Substitutions in a nanobody designed against a DUF924 domain

The target is a DUF924 domain-containing protein, of which the sequence here may represent a single domain. The site is largely helical and mixes nonpolar side chains with acidic ones. The binder is a 121-residue nanobody (VHH), numbered sequentially rather than by an antibody scheme.

Target sequence: MNYQDILTFWFKDCEPSQWFTKDLAFDEQIKASFSEIHSQVAKGETSAWRQTIEGRLAEIIILDQFSRNLYRDDPRSFAYDGMALVMTQEALKTEKTSLH

Starting binder sequence: QVQLVESGGGLVQAGGSLRLSCAASGFTLILYMVWWYRQAPGKEREWVAAIVPILDSTWYADSVKGRFTISRDNAKNTVYLQMNSLKPEDTAVYYCNVQLLFRLRSGLDYWGQGTQVTVSA

Structure prediction before any mutation:
């Protein structure tokens, strides 16, 4: 599984309403399809994805959004917020530099 | 300096077309979702169309589906709203809004100043 699969799922296969709605069937779909890659990203094993902005975005979505779907109503849903925040700051910094 | 600049509004007859632009400066749109909203006098602001520029994924409100097309030019850091078959009901101030593509940092968004679209009967 590569970062393109994450982006296609989240931004092409999903509707924006699914991003903000509590839906246990959707949570189970994410768990079934993405639990393994979530574990790999959370362990920092996907650093090669950071060669592109698309790969950086996919890591952030996994840590920020998929953690919520995997661990609904569980403190583990927030466990990676610090990592996701730092990755976001680095992605924005890199893109700001590329505009110049 | 971060800016969103909307343009392309104006007065048109029913059945006509307009193309709105939302140009971003000081940041790239690639990590953002871009929304077009509109607000008619005396009504609440409502979303119209949305795009995720990194993947060119688009969504439309039912009231404009088939008539409006949102698009992007990533090289120009600009998003467009092509409005065809305009109706008097489309008369509103149109705003672009950008938000980060994830929920981690709510409230990190930018709004343009708005551009007036007036569709005469």
């Amino acid at each position: 599984m590569n970062y393109q699969d994450i982006l296609t799922f989240w931004f092409k296969d999903c509707e924006p309403s699914q991003w903000f709605t509590k839906d246990l069937a959707f949570d189970e779909q994410i768990k079934a399809s993405f639990s393994e890659i979530h574990s790999q990203v959370a362990k920092g094993e996907t650093s090669a994805w950071r060669q592109t902005i698309e790969g950086r975005l996919a890591e952030i979505i996994i840590l920020d959004q998929f953690s919520r779907n995997l661990y609904r109503d569980d403190p583990r849903s927030f466990a990676y917020d610090g990592m996701a925040l730092v990755m976001t700051q680095e992605a924005l910094k890199t893109e700001k530099t590329s505009l110049h | 300096q971060v800016q969103l600049v909307e343009s392309g509004g104006g007065l048109v007859q029913a059945g006509g077309s307009l193309r709105l632009s939302c140009a971003a400066s000081g940041f790239t749109l690639i990590l953002y979702m871009v929304w077009w909203y509109r607000q008619a006098p005396g009504k609440e602001r409502e979303w119209v169309a949305a795009i995720v520029p990194i993947l060119d994924s688009t969504w439309y409100a039912d009231s404009v589906k088939g008539r409006f097309t949102i698009s992007r030019d990533n090289a120009k850091n600009t998003v467009y709203l092509q409005m065809n078959s305009l109706k008097p009901e489309d008369t509103a101030v149109y705003y672009c809004n950008v938000q980060l593509l994830f929920r981690l940092r709510s409230g990190l968004d930018y709004w343009g100043q708005g551009t007036q679209v007036t569709v005469s009967a």

All structures and binding changes are computational predictions, and none has been measured. Substitutions always refer to the binder. Each variant is compared with the parent sequence, meaning the best design up to that point.

The first variant is F102->A, in CDR3, where the phenylalanine lies against target L57, I60, I61, D64 and T88. Predicted affinity is essentially unchanged, and the parent sequence stays. Alanine only grazes target I60, D64 and T88, so the ring seems to contribute little despite its broad contact.

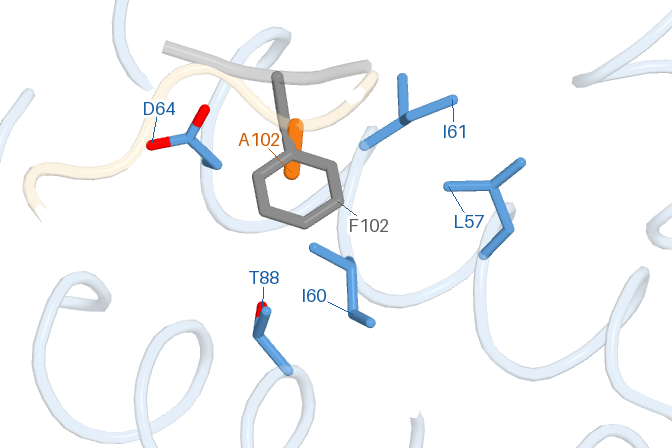
F102->A beside target L57, I60, I61, D64 and T88, with the old side chain in gray, the new one in orange and target residues in blue. Only one of the repeated predictions is pictured each time, with dashes for its possible hydrogen bonds; the discussion ignores those that don't recur across predictions.

V52->I/S57->N/L100->R alters CDR2 and CDR3. Binder V52 rests on target F11, binder S57 hydrogen-bonds to the F11 backbone, and binder L100 brushes target L92. The predicted effect is negative, and the variant is dropped. No reliable pose emerges; crowding near target F11 is plausible, but no single substitution can be blamed.

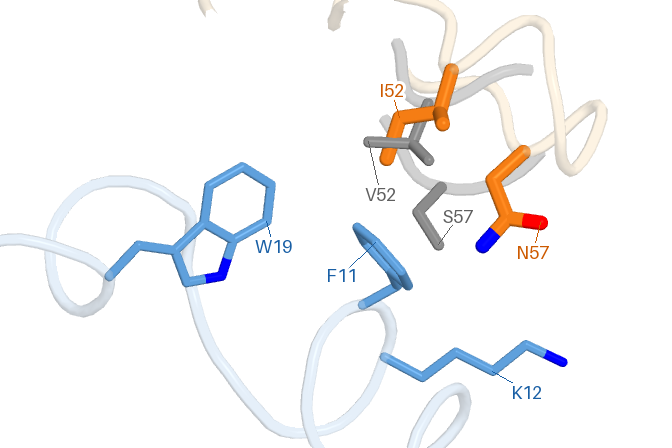
V52->I/S57->N near target F11, K12 and W19.

T28->I replaces a CDR1 threonine that touches target E95 and L99. Predicted affinity falls, so threonine stays. Isoleucine reaches only E95, and a wholly nonpolar side chain may be a poor neighbor for that carboxylate.

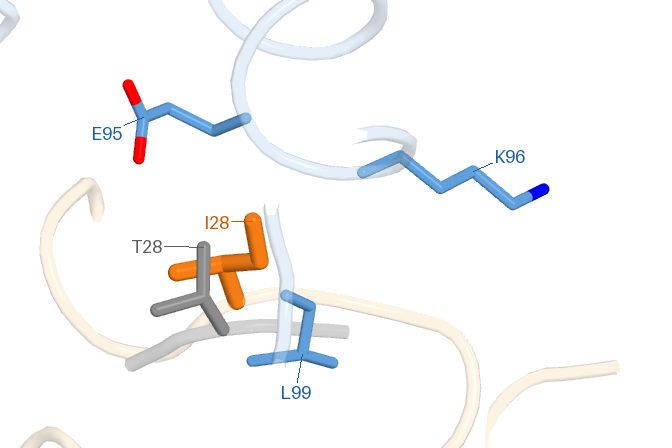
T28->I with target E95, K96 and L99.

In CDR2, L55->M changes a leucine that contacts target L7 and F11 and makes a backbone hydrogen bond to target K12. The substitution is predicted to improve binding and enters the parent sequence. Methionine preserves these interactions and also lies against K12, probably because its longer, flexible chain follows the surface more closely.

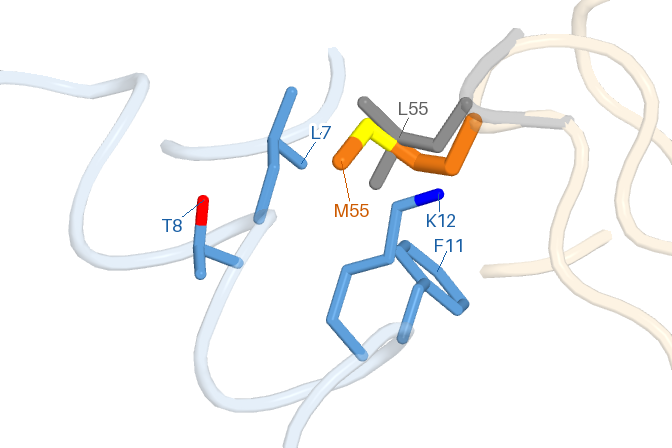
L55->M with target L7, T8, F11 and K12.

F27->K/S57->D/L104->P touches all three CDRs. Binder F27 and L104 have no persistent target contact in this parent sequence, while binder S57 meets target F11 and hydrogen-bonds to its backbone. Predicted affinity falls sharply, and the set is rejected. The complex cannot be modelled with confidence. Aspartate lacks serine's hydroxyl donor, and the other substitutions could distort their loops, but these causes cannot be separated.

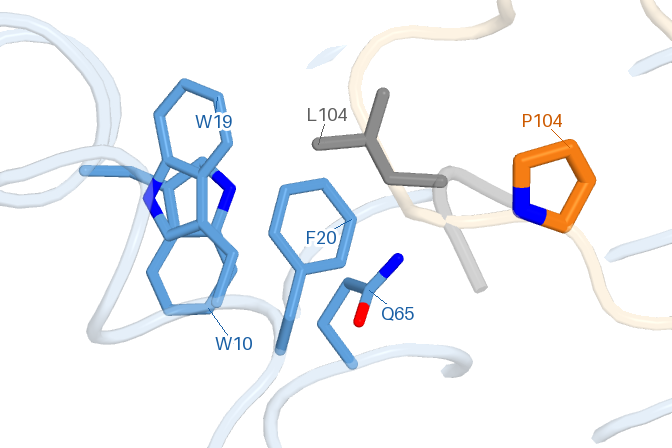
L104->P, laid onto the earlier design's pose, with target W10, W19, F20 and Q65.

Next comes V52->Y/D56->E/W59->Y/L101->M. Binder V52 contacts target F11, binder D56 grazes target K12, binder W59 covers target P16 and W19, and binder L101 meets target F11 and L57. The combination is computed to be strongly unfavorable and is discarded. Its pose is uncertain. Tyrosine may be too large for the valine's place beside target F11, although this is not tested alone.

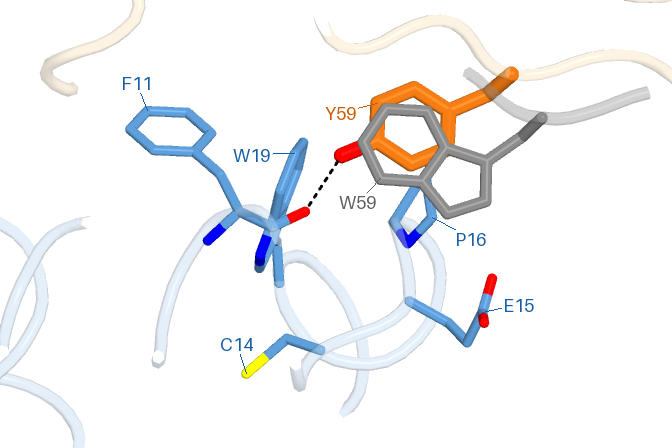
W59->Y near target F11, C14, E15, P16 and W19.

L101->Y acts alone on the CDR3 leucine lying between target F11 and L57. It is predicted to impair binding and is not kept. Tyrosine retains only F11, while binder L31 loses target L57 and picks up target E95. The bulky ring may be pushing the neighboring CDR1 out of place.

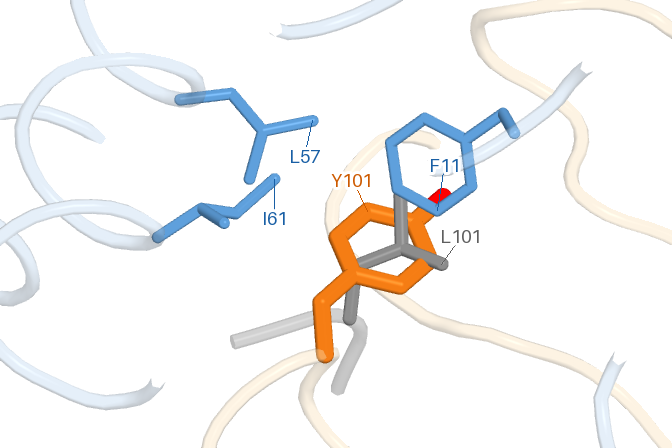
L101->Y with target F11, L57 and I61.

L31->D substitutes a CDR1 leucine nestled among target I53, L57, A91 and L92. The predicted effect is strongly negative, and leucine remains. No dependable pose is found, consistent with the cost of stripping water from a carboxylate to place it in a nonpolar pocket.

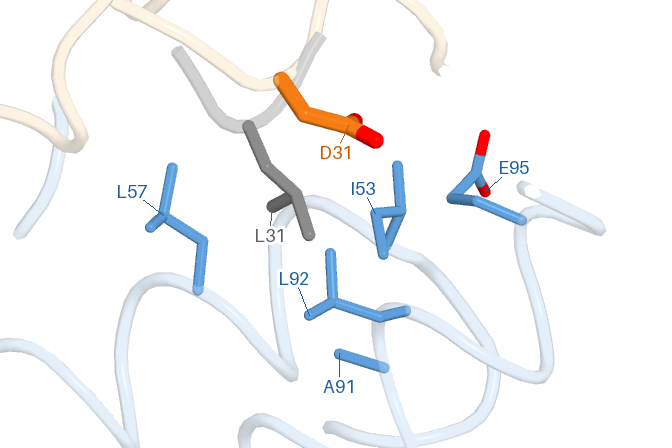
L31->D, laid onto the earlier design's pose, with target I53, L57, A91, L92 and E95.

F102->G removes the side chain of a residue that now contacts target I60 and T88. Predicted affinity rises, and glycine joins the parent sequence. It only skims target I60, I61 and D64, but binder R103 no longer sits near the like-charged target R68. Binder L31 also trades target L57 for E95. Since alanine made no difference earlier, the benefit may come from glycine's backbone freedom letting CDR3 settle.

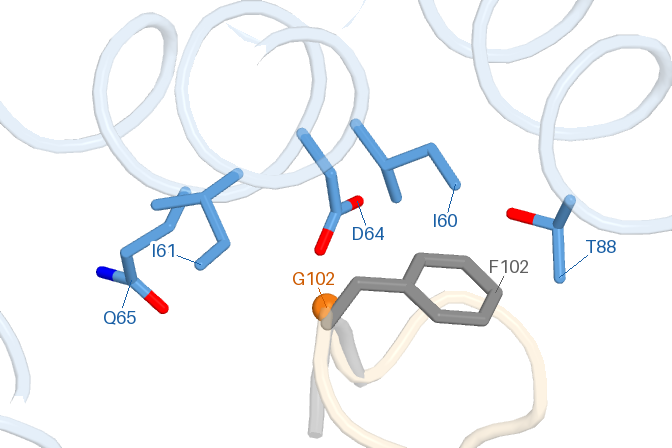
F102->G with target I60, I61, D64, Q65 and T88.

M55->F revisits the CDR2 residue that lies on target L7, F11 and K12 and hydrogen-bonds to K12 through the backbone. Predicted affinity falls steeply, so methionine is retained. Phenylalanine touches the same residues, but the hydrogen bond disappears, as do the contacts of binder L31 with target E95 and binder I54 with target I53. A rigid ring apparently displaces the loop where aliphatic chains fit.

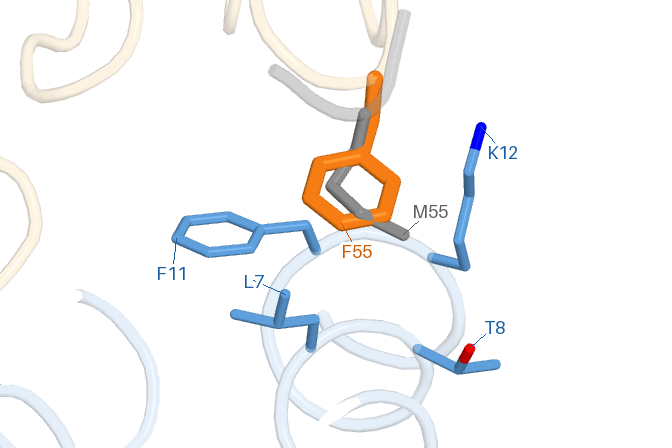
M55->F with target L7, T8, F11 and K12.

M33->S shortens a CDR1 side chain that contacts target P16 and W19. This is computed to be highly unfavorable and is set aside. Serine scarcely reaches target F11 and W19. Binder W35 gains contact with W19 and binder P53 with F11, but binder M55 loses its backbone hydrogen bond and binder L31 loses target E95. The target's tryptophan probably needs a larger nonpolar partner at position 33.

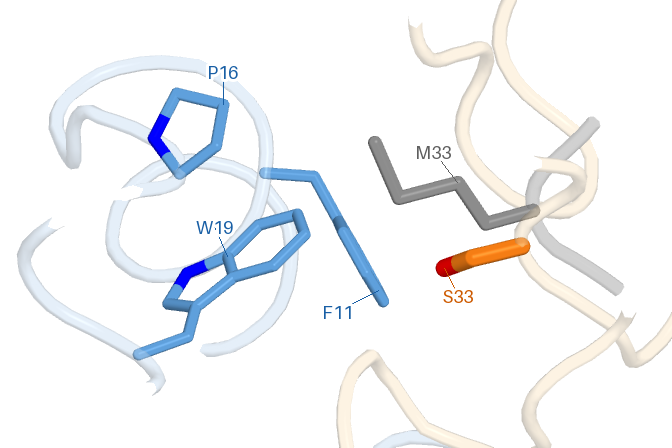
M33->S with target F11, P16 and W19.

I30->L/Y32->R/M33->I remodels CDR1, where binder I30 touches target E95, binder Y32 grazes target L92, and binder M33 meets target P16 and W19. The predicted effect is positive, and all three are carried forward. Binder R32 forms a salt bridge with target E95, which also gains hydrogen bonds from binder T28 and the backbones of binder L30 and L31. Binder I33 keeps target W19, and binder L31 exchanges target L92 for L57. The polar network around E95 is a likely explanation, though no substitution is isolated.

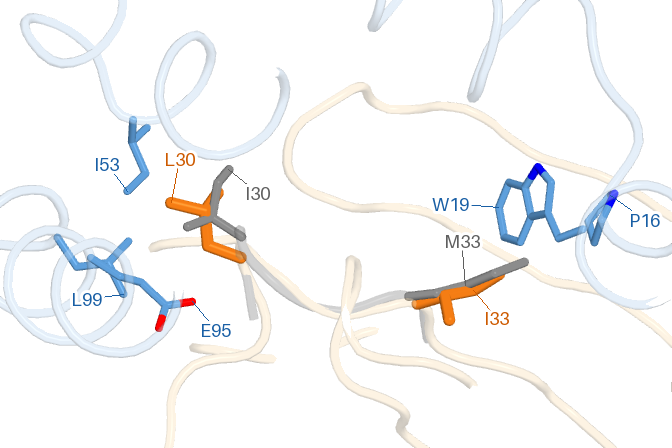
I30->L/M33->I with target P16, W19, I53, E95 and L99.

In L31->F/D56->N/L100->Y, the outgoing binder L31 contacts target I53, L57, A91 and E95, with a backbone hydrogen bond to E95. Binder D56 skims target K12, and binder L100 rests on target L92. The set is predicted to impair binding severely and is not adopted. The pose shifts: phenylalanine still occupies the pocket, asparagine stays marginal, and tyrosine meets target T88. Binder residues 28, 30 and 31 all lose their hydrogen bonds to target E95, suggesting that one or both rings crowd the interface.

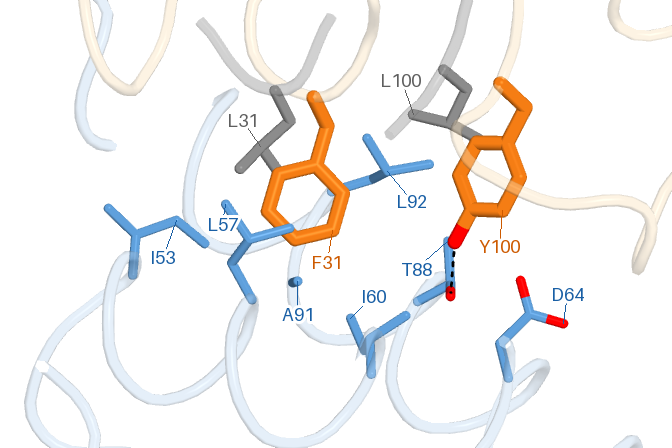
L31->F/L100->Y with target I53, L57, I60, D64, T88, A91 and L92.

T28->S/P53->V/W59->Y/L101->A spans the three loops. Binder T28 touches target E95 and L99 and hydrogen-bonds to E95, while binder P53 has no lasting contact. Binder W59 covers target F11, E15, P16 and W19 and hydrogen-bonds to the target C14 backbone; binder L101 meets target F11 and L57. Predicted affinity rises, making this the new parent sequence. Tyrosine hydrogen-bonds to the target F11 backbone and keeps P16 and W19. Serine retains only a contact with E95, valine stays off the target, and alanine touches it lightly. Binder W35 gains target F20, and binder R103 gains target I60 and L85, although binder L30 loses its hydrogen bond and binder I54 loses target L57. Smaller side chains may permit a closer fit, but the credit belongs to the whole set.

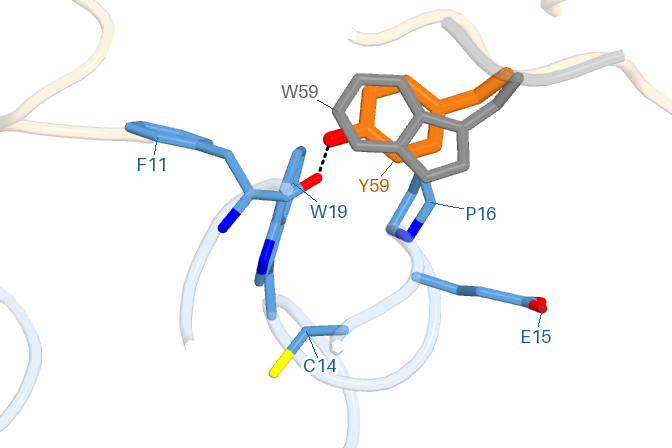
W59->Y with target F11, C14, E15, P16 and W19.

S28->H enlarges the CDR1 serine beside target E95. The predicted effect is negligible, and the parent sequence is unchanged. Histidine reaches target E95, K96 and L99, backbone hydrogen bonds link binder L30 to target E95 and binder G102 to target Q65, and binder W47 meets target P16. The contacts do not explain why these additions bring no gain.

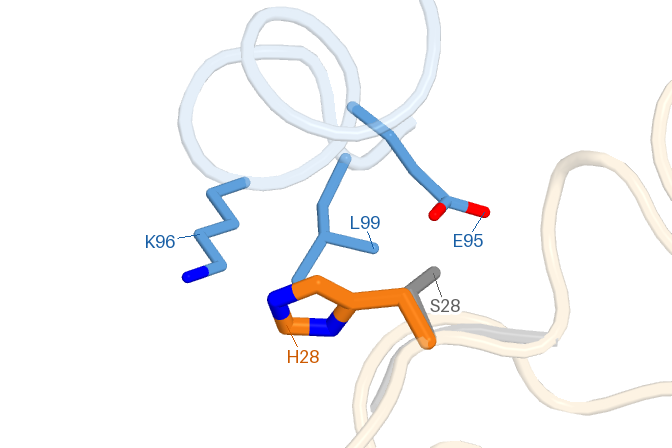
S28->H with target E95, K96 and L99.

L104->D replaces a CDR3 leucine that by now lies against target W19 and F20. Predicted affinity falls, and the substitution is rejected. Aspartate forms a salt bridge with target R68 but leaves the aromatic pair, and binder L100 loses target T88. The ion pair, even with modest gains elsewhere, seems not to repay the lost nonpolar contact.

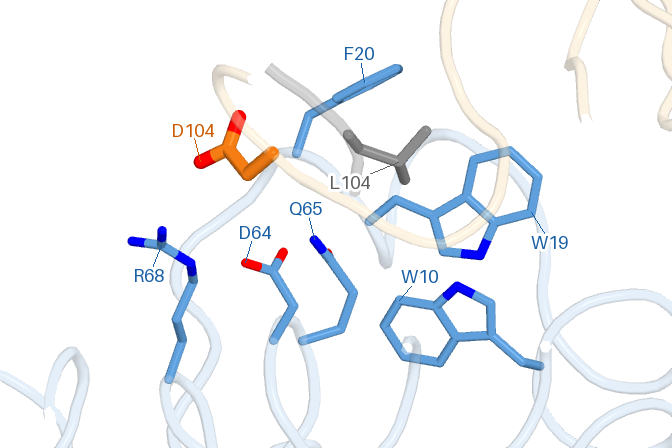
L104->D with target W10, W19, F20, D64, Q65 and R68.

L31->K/V52->I/L104->F changes three nonpolar contacts. Binder L31 sits among target I53, L57, A91, L92 and E95, binder V52 on target F11, and binder L104 on target W19 and F20. The variant is computed to be very unfavorable and is discarded. No trustworthy pose results. A buried lysine is a plausible cause, although V52->I also appeared in an earlier unfavorable set.

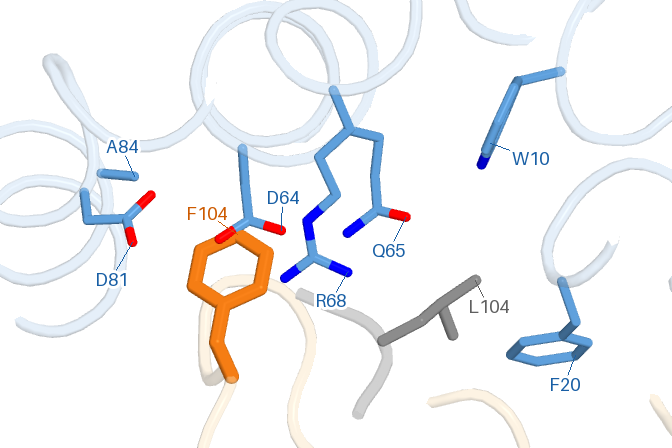
L104->F, laid onto the earlier design's pose, with target W10, F20, D64, Q65, R68, D81 and A84.

L31->E alone changes the same pocket leucine, whose backbone also hydrogen-bonds to target E95. It is predicted to impair binding, so leucine stays. Glutamate keeps only target I53 and L92, loses the hydrogen bond and brings its charge close to target E95. Repulsion probably adds to the poorer nonpolar fit.

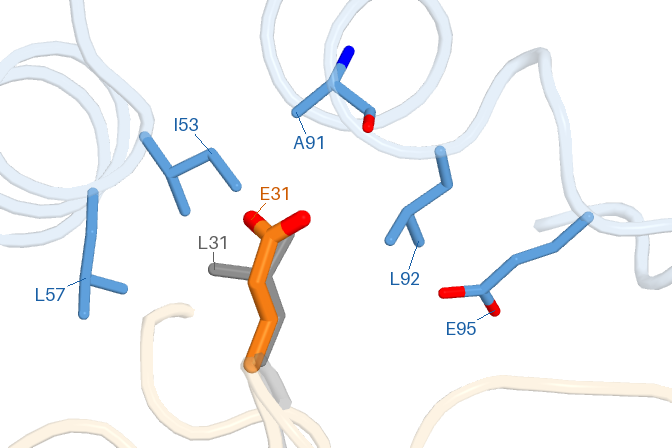
L31->E with target I53, L57, A91, L92 and E95.

The best design overall carries T28->S/I30->L/Y32->R/M33->I/P53->V/L55->M/W59->Y/L101->A/F102->G. Its modelled interface is confident, and its predicted affinity is far above that of the starting design.

Final binder sequence: QVQLVESGGGLVQAGGSLRLSCAASGFSLLLRIVWWYRQAPGKEREWVAAIVVIMDSTYYADSVKGRFTISRDNAKNTVYLQMNSLKPEDTAVYYCNVQLAGRLRSGLDYWGQGTQVTVSA

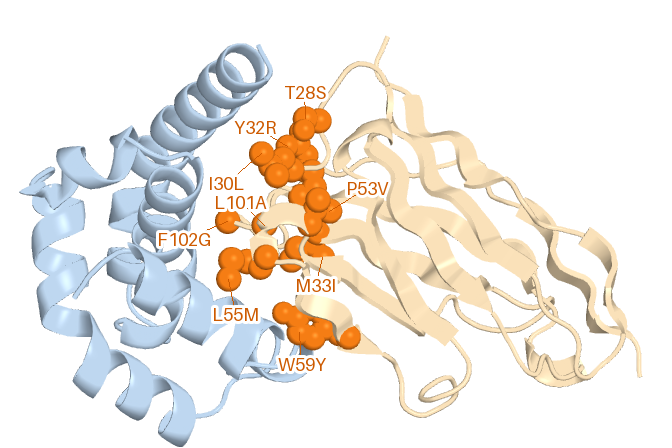
The whole final complex, with the target in pale blue, the binder in pale orange and side chains that differ from the start as orange spheres.

The predictions favor aliphatic side chains on this target's nonpolar patches. Binder position 31 is best served by leucine, in the pocket of target I53, L57, A91 and L92. Position 55 favors methionine against target L7, F11 and K12, with its backbone hydrogen bond intact. Isoleucine or methionine at 33 covers target W19, and leucine at 104 covers target W19 and F20. Valine at 52 and leucine at 100 are retained, although their replacements were tried only in combinations.

Polar contacts complete the modelled interface. The binder's CDR1 backbone hydrogen-bonds to target E95, binder S57 to target K12, and binder Y59 to the target F11 backbone, while binder R103 pairs with target D64. The salt bridge of binder R32 does not persist among the final contacts. In CDR3, glycine is favored at 102 and alanine is accommodated at 101.

The predictions argue against charge at binder position 31, aspartate at 104, serine at 33, isoleucine at 28, and aromatic rings at 55 or 101. They favor side chains that fit without displacing the loops, since added contacts alone do not ensure a predicted gain.